A binder for this site on the plasmid stabilization protein ParE, from Alphaproteobacteria, has a mixed surface to satisfy. It must cover aromatic side chains on a helix while accommodating the charges and backbone groups of neighboring strands and loops, which need new partners wherever water is displaced.

Target sequence: MRRRLSASAQRDIAETLDWSDAGFGPDARQRYERLIERGLLTITAPRDPVGTRRFEARPGVALFHLRHCRGSGGLIVRNPRHLLVYRRPEADLVFVLRLLHDAMDIGARIDEAV

Starting minibinder, 73 residues: SEFFKQVASYLREKLGIDDEGDILGLVSFIKQSGMTPEQFKETVEKFMKDPEKAKKLSDPDALAELLREALKQ

Backbone model:
């Protein structure tokens, strides 16, 4: 199972982690980074994971909210508000389009590289 | 980043939103919407003048929805 990130998705992730570090320190950045990594691992699978929603305005686009990747215990992000926007252009490829806030107009922000 | 500092400080100090996830999400939303920190603050000031909206400003979900609706105009 392969995974690729769009340029916009890479910038979204980098920017979010920089903000976490700046606002809450390196331990907080590490926790948010692990949350995003769990999300990326979870969607990099043959089928959409539990909690995935289809984005009906764009066939083939799926939304996976990072709330589904919270662990338990005191070292987690308590209230994640970001979702991964992705596609499966091939049976063995997950292509990540964006990391967006769950209230955003998703259709206006999609960046497709395929 | 000056954008993050201005928006995050306003969220915490003016609106009482201080959860890490809520702040990161809202800053992300505001940046990705194309608003400057000044435009964000002005928009929230308008919400404060409407009693129904003013009640909602400390709720991150409601604030995001209000901002999304304002951006359609």
């Amino acid at each position: 199972m392969r995974r690729r990130l769009s340029a916009s998705a890479q910038r979204d992730i980098a920017e979010t982690l920089d903000w976490s570090d700046a606002g809450f320190g390196p331990d907080a950045r590490q926790r948010y980074e692990r949350l995003i990594e769990r999300g990326l691992l979870t969607i990099t699978a043959p089928r959409d994971p539990v909690g995935t929603r289809r984005f009906e305005a764009r066939p083939g686009v799926a939304l996976f909210h990072l709330r589904h990747c919270r662990g338990s215990g005191g070292l987690i992000v308590r209230n994640p508000r970001h979702l991964l926007v992705y596609r499966r252009p091939e049976a063995d490829l997950v292509f990540v389009l964006r990391l967006l806030h769950d209230a955003m107009d998703i259709g206006a922000r999609i960046d497709e590289a395929v | 980043s000056e954008f993050f500092k201005q928006v995050a400080s306003y969220l915490r100090e003016k609106l009482g939103i201080d959860d890490e996830g809520d702040i990161l999400g809202l800053v992300s939303f505001i940046k990705q919407s194309g608003m400057t920190p000044e435009q964000f603050k002005e928009t929230v000031e308008k919400f404060m003048k409407d009693p129904e909206k003013a009640k909602k400003l400390s709720d991150p979900d409601a604030l995001a929805e209000l901002l999304r609706e304002a951006l359609k105009q």

The binder's helix 2 lies across the site, flanked by contacts from helices 1 and 5. Each step mutates the best design so far, called the template, and is compared with it. All structures and binding outcomes here are computer predictions, not measurements.

## Step 1: S28Q

Binder S28, in helix 2, rests against target H82 and hydrogen bonds to it. With glutamine here, predicted binding goes down. No reliable pose emerges, but the longer side chain plausibly overfills a space suited to serine.

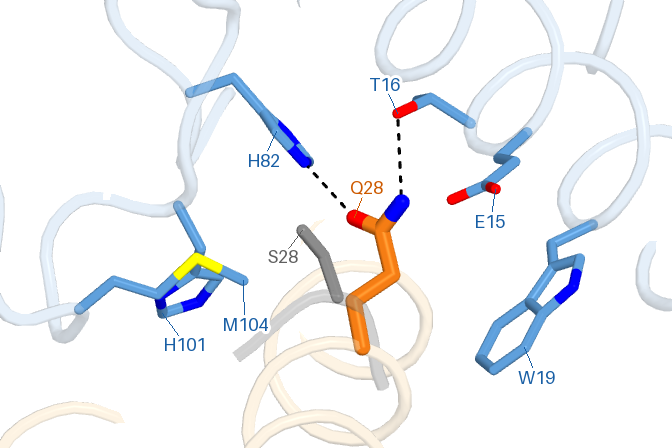
S28Q near target W19, H82 and H101, with the old side chain gray, the new one orange and target residues blue. Throughout, dashed lines are the polar contacts of just the one model drawn; the text goes by what most predictions agree on, which may be fewer bonds.

## Step 2: Q32L

Binder Q32, in helix 2, touches target M104 and hydrogen bonds to target D12, the L99 backbone and, through its own backbone, R109. Q32L renders the binder neither more nor less potent in prediction. Leucine loses the bonds to D12 and L99 but lies against M104 and R109, so nonpolar contact may compensate. The template keeps glutamine.

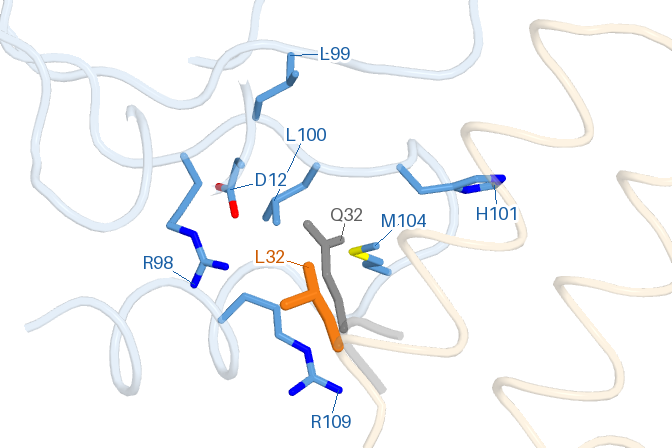
Q32L among target D12, L99, M104 and R109.

## Step 3: E20D

Binder E20, early in helix 2, hydrogen bonds to target S20 and touches target F24. Shortening it to aspartate is likely neutral for binding, and the template stands. The F24 contact survives without the hydrogen bond, suggesting that this bond contributes little.

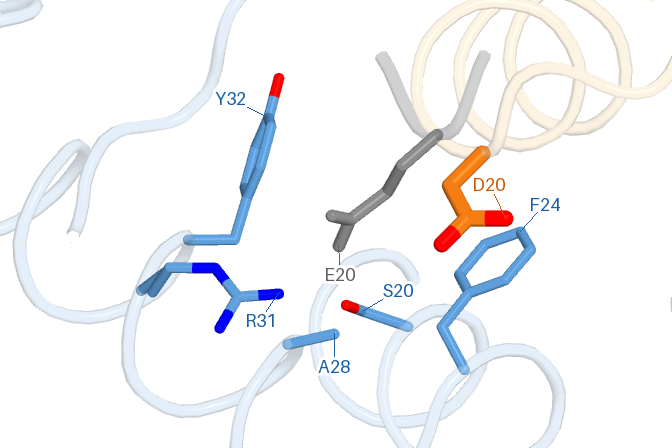
E20D beside target S20 and F24.

## Step 4: F4M

Binder F4, in helix 1, covers target W19, A22 and G23. With methionine, computed binding stays put, and F4 is retained. Methionine reaches target W19, G23 and F24, so a flexible hydrophobic chain can apparently substitute for the ring.

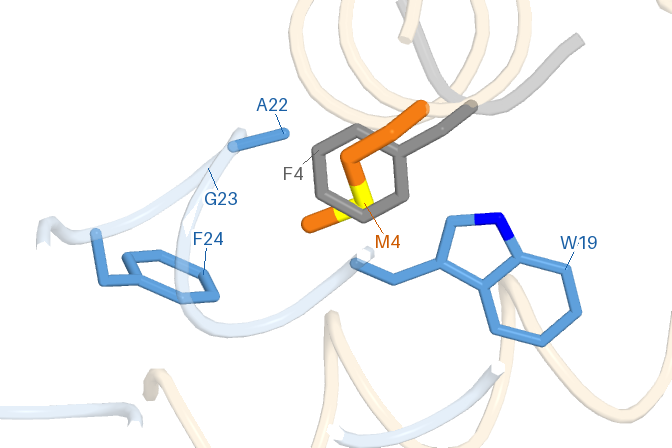
F4M beside target W19, A22, G23 and F24.

## Step 5: L24S

Binder L24, in helix 2, nestles among target W19, S20, F24 and Y32. L24S is predicted to render the binder less potent. Its placement becomes uncertain; a small polar group probably leaves this aromatic hollow poorly filled.

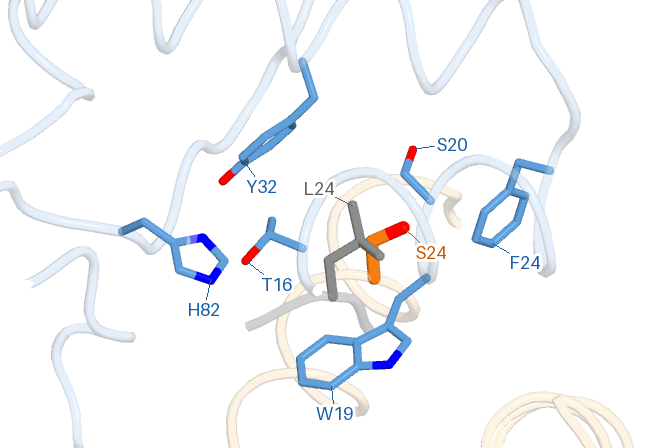
L24S among target W19, S20, F24 and Y32.

## Step 6: E20P, G21H and Q32T

In helix 2, binder E20 contacts target S20 and F24, G21 grazes target N79 and R81, and Q32 bonds to target D12, L99 and R109. Together the mutations are likely very detrimental to binding. No dependable complex is modelled. Proline could distort the helix, or histidine crowd the target loop, but neither effect is isolated.

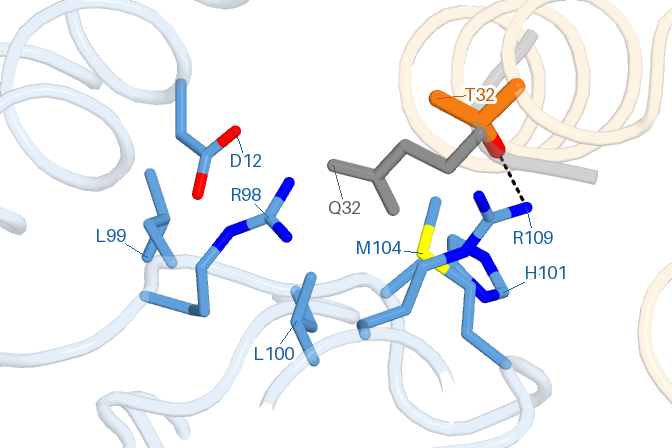
Q32T near target D12, L99, M104 and R109.

## Step 7: S1T

Binder S1, at the amino terminus, only brushes target W19. With threonine, predicted binding holds steady, and serine stays. The contact remains marginal, so the added methyl group seems to have little to do.

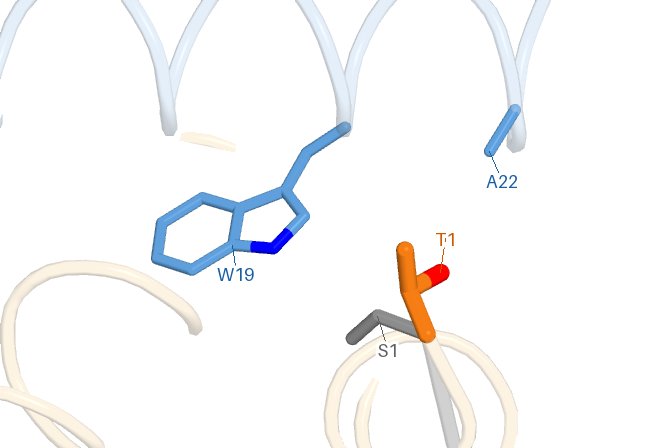
S1T near target W19 and A22.

## Step 8: L24F

Phenylalanine replaces binder L24 amid target W19, S20, F24 and Y32. The mutation is expected to make the binder less potent. No trustworthy pose shows why, although the ring may be too bulky. Taken with L24S, this suggests that fit matters as well as hydrophobicity.

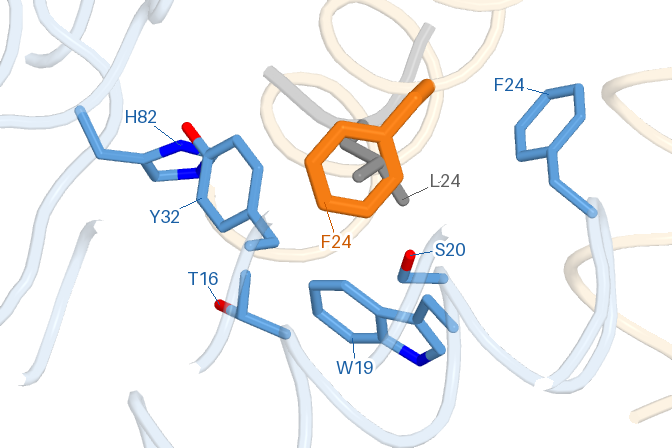
L24F among target W19, F24 and Y32.

## Step 9: K31R

Binder K31, in helix 2, forms a salt bridge with target E15 and leans on target W19. K31R is likely beneficial for binding, and it enters the template. Arginine keeps both interactions, while binder F3 now also meets W19. The flat guanidinium group may suit a position beside both a carboxylate and an indole ring.

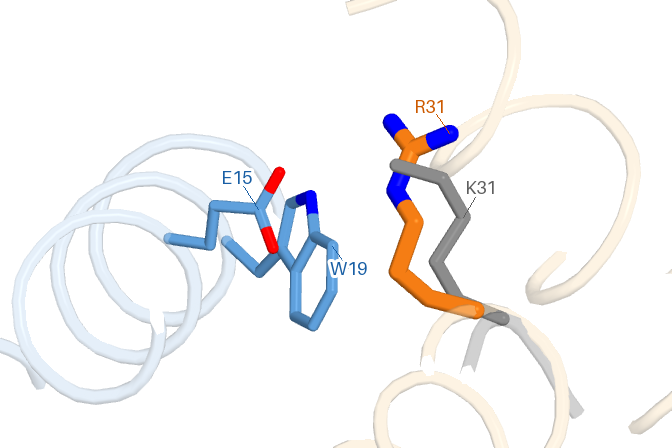
K31R beside target E15 and W19.

## Step 10: G21N, D22N and Q32F

In this template, binder G21 skirts target N79 and R81, while D22 hydrogen bonds to the former and pairs with the latter's charge. Binder Q32 contacts target L99, L100, M104 and R109. With all three mutated, predicted binding falls sharply. The pose is unresolved; lost charge at 22 and added bulk at 32 are both possible causes.

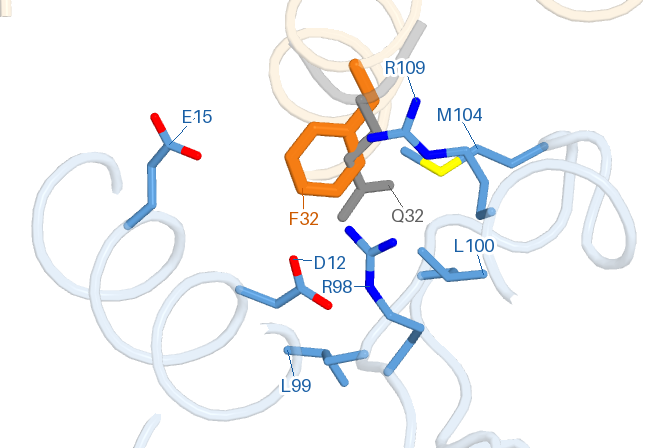
Q32F near target L99, L100, M104 and R109.

## Step 11: F4Q, Q32S and S33L

Binder F4 covers target W19, A22 and G23, Q32 bonds to target L99 and R109, and its helix neighbor S33 lightly touches target M104 and R109. The combination renders the binder far less potent in prediction. No convincing pose remains. Removing contact surface in two separate patches may be responsible, though the individual effects cannot be separated.

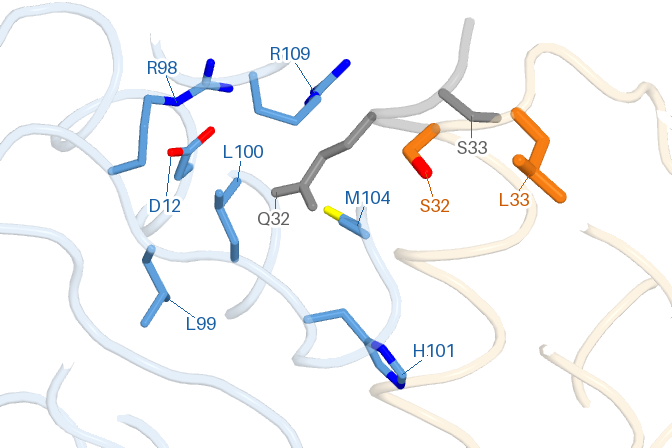
Q32S and S33L near target L99, M104 and R109.

## Step 12: G21D

Binder G21, which has no side chain, scarcely reaches target N79 and R81. G21D is likely highly beneficial for binding, and it joins K31R in the template. Aspartate lies against N79 and hydrogen bonds to the backbone of target R78 and N79, while binder D22 gives up its N79 bond. A short carboxylate is a good acceptor for backbone NH groups, and it probably secures this loop.

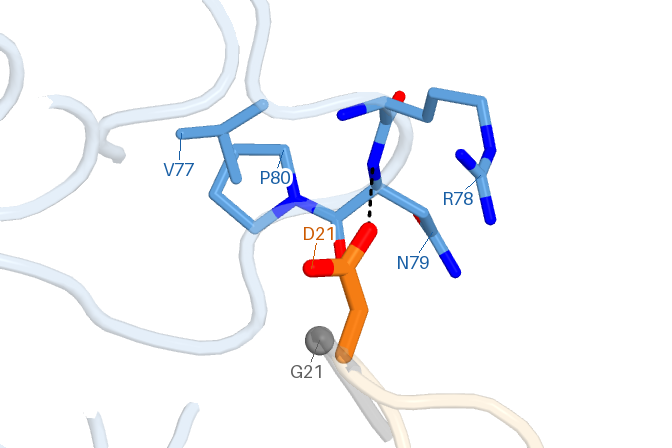
G21D beside target V77, R78, N79 and P80.

## Step 13: K55A

Binder K55, in helix 4, has no persistent contact with the target. With alanine, computed binding is about the same, so lysine stays. Alanine makes no lasting contact either, as expected away from the interface.

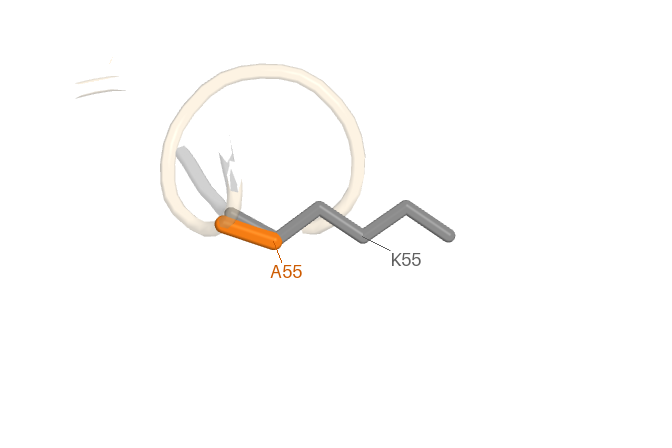
K55A, with no target residue close enough to draw.

## Step 14: D21E, F29Y and R31Y

Along helix 2, binder D21 holds the target loop backbone, F29 lies against target H101, A103 and M104, and R31 engages target E15 and W19. These mutations are predicted to leave the binder much less potent. Binder E21 and Y29 preserve the earlier contacts, but Y31 offers E15 a hydrogen bond in place of a salt bridge. Binder D22 also loses its bridge to target R81, and binder F3 leaves W19. Lost charge pairing may explain the decline.

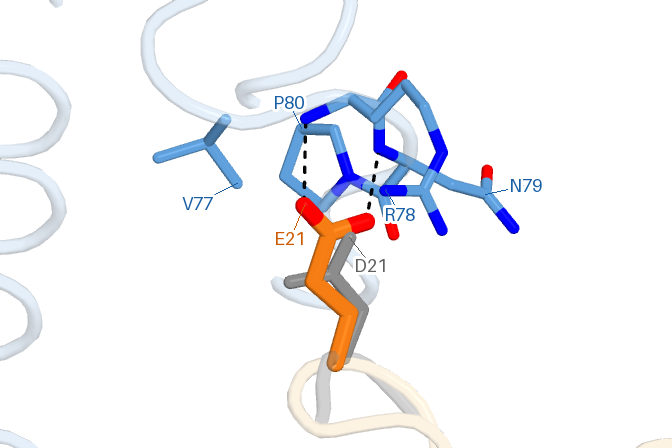
D21E beside target V77, R78 and N79.

## Step 15: R12Q, D22E and V27A

Binder R12, in helix 1, grazes target G23 and F24. In helix 2, D22 pairs with target R81 and V27 touches target W19. The set is likely beneficial for binding, and all three mutations pass into the template. Binder Q12 makes no stable contact, A27 still meets W19, and E22 keeps the salt bridge while lying along R81 and hydrogen bonding to target N79. Glutamate's longer reach is a plausible explanation, but it is never tested alone.

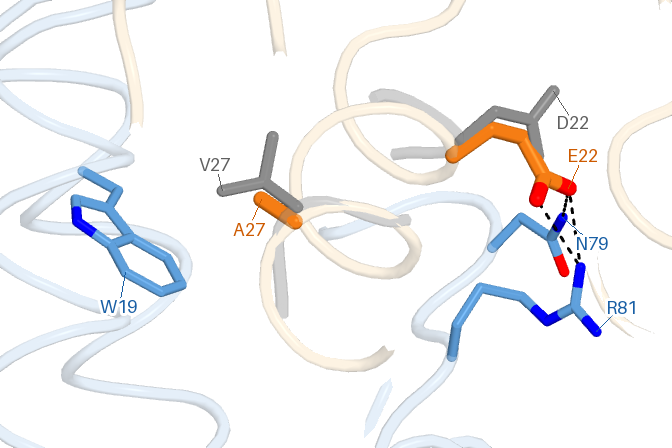
D22E and V27A with target W19, N79 and R81.

## Step 16: F3M, F4L and E22L

Binder F3 and F4 both touch target W19, with F4 extending to target G23 and F24; binder E22 engages target N79 and R81. On mutating all three, modelled binding drops steeply. Binder M3 and L22 have no steady partners, and L4 retains only W19. The combined loss of aromatic cover and charge pairing probably outweighs new contacts elsewhere, including a salt bridge from binder D61 to target R67.

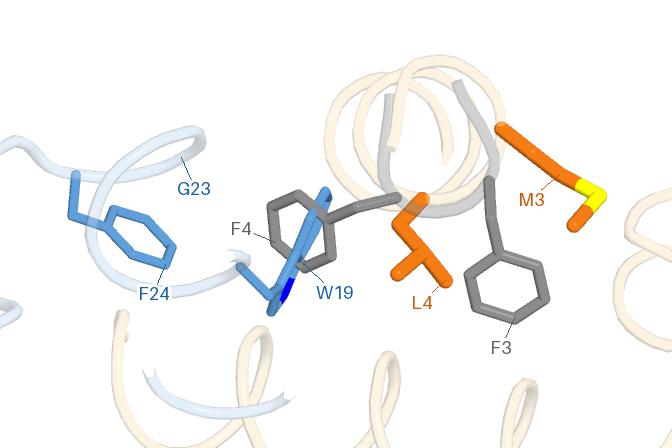
F3M and F4L near target W19, G23 and F24.

## Step 17: D21N, L26W and A64G

Binder D21 bonds to the backbone of target R78 and N79. Binder L26, in helix 2, brushes target H101, and A64, in helix 5, brushes target H101 and A103. The mutations render the binder far less potent in prediction, leaving the template unchanged. Tryptophan settles against H101, but asparagine keeps only the bond to R78. A looser hold on the loop may contribute, as may destabilization of helix 5 by glycine.

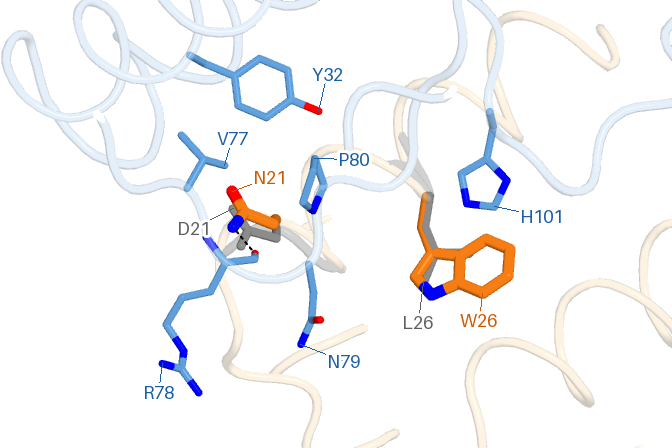
D21N and L26W with target R78, N79 and H101.

## The resulting design

The best design is the template from step 15, carrying R12Q, G21D, D22E, V27A and K31R. It is predicted to bind far better than the starting design, with a confidently modelled interface.

Final sequence: SEFFKQVASYLQEKLGIDDEDEILGLASFIRQSGMTPEQFKETVEKFMKDPEKAKKLSDPDALAELLREALKQ

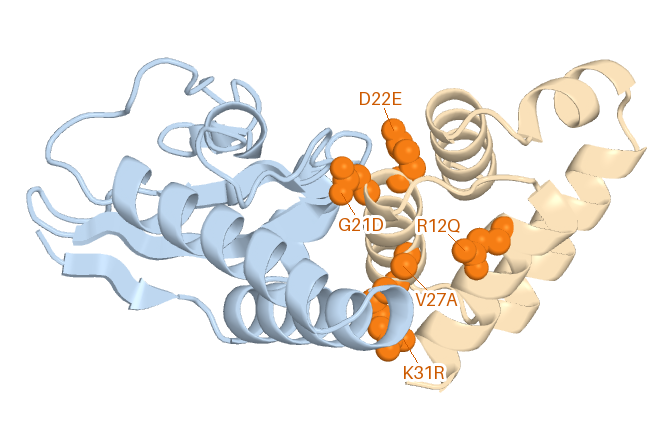
The final complex, with the target pale blue, the binder pale orange and side chains that differ from the start as orange spheres.

The predictions favor a hydrophobic center flanked by well-placed charges. At the center, binder position 24 prefers leucine to either serine or phenylalanine. Binder F3, F4 and A27 cover target W19, with methionine tolerated at 4, while F29 covers target H101, A103 and M104. Position 28 favors small serine over glutamine beside target H82, and position 32 accepts glutamine or leucine.

Among the charges, the clearest predicted gain comes from aspartate at binder position 21, facing the backbone of target R78 and N79. Arginine is favored over lysine at 31, beside target E15 and W19. Glutamate at 22 appears to suit target R81, although its support comes from a combined change. The predictions argue against resizing the side chains at 24 and 28 and, less directly, against combinations that neutralize positions 21, 22 or 31 or strip the hydrophobic cover from target W19.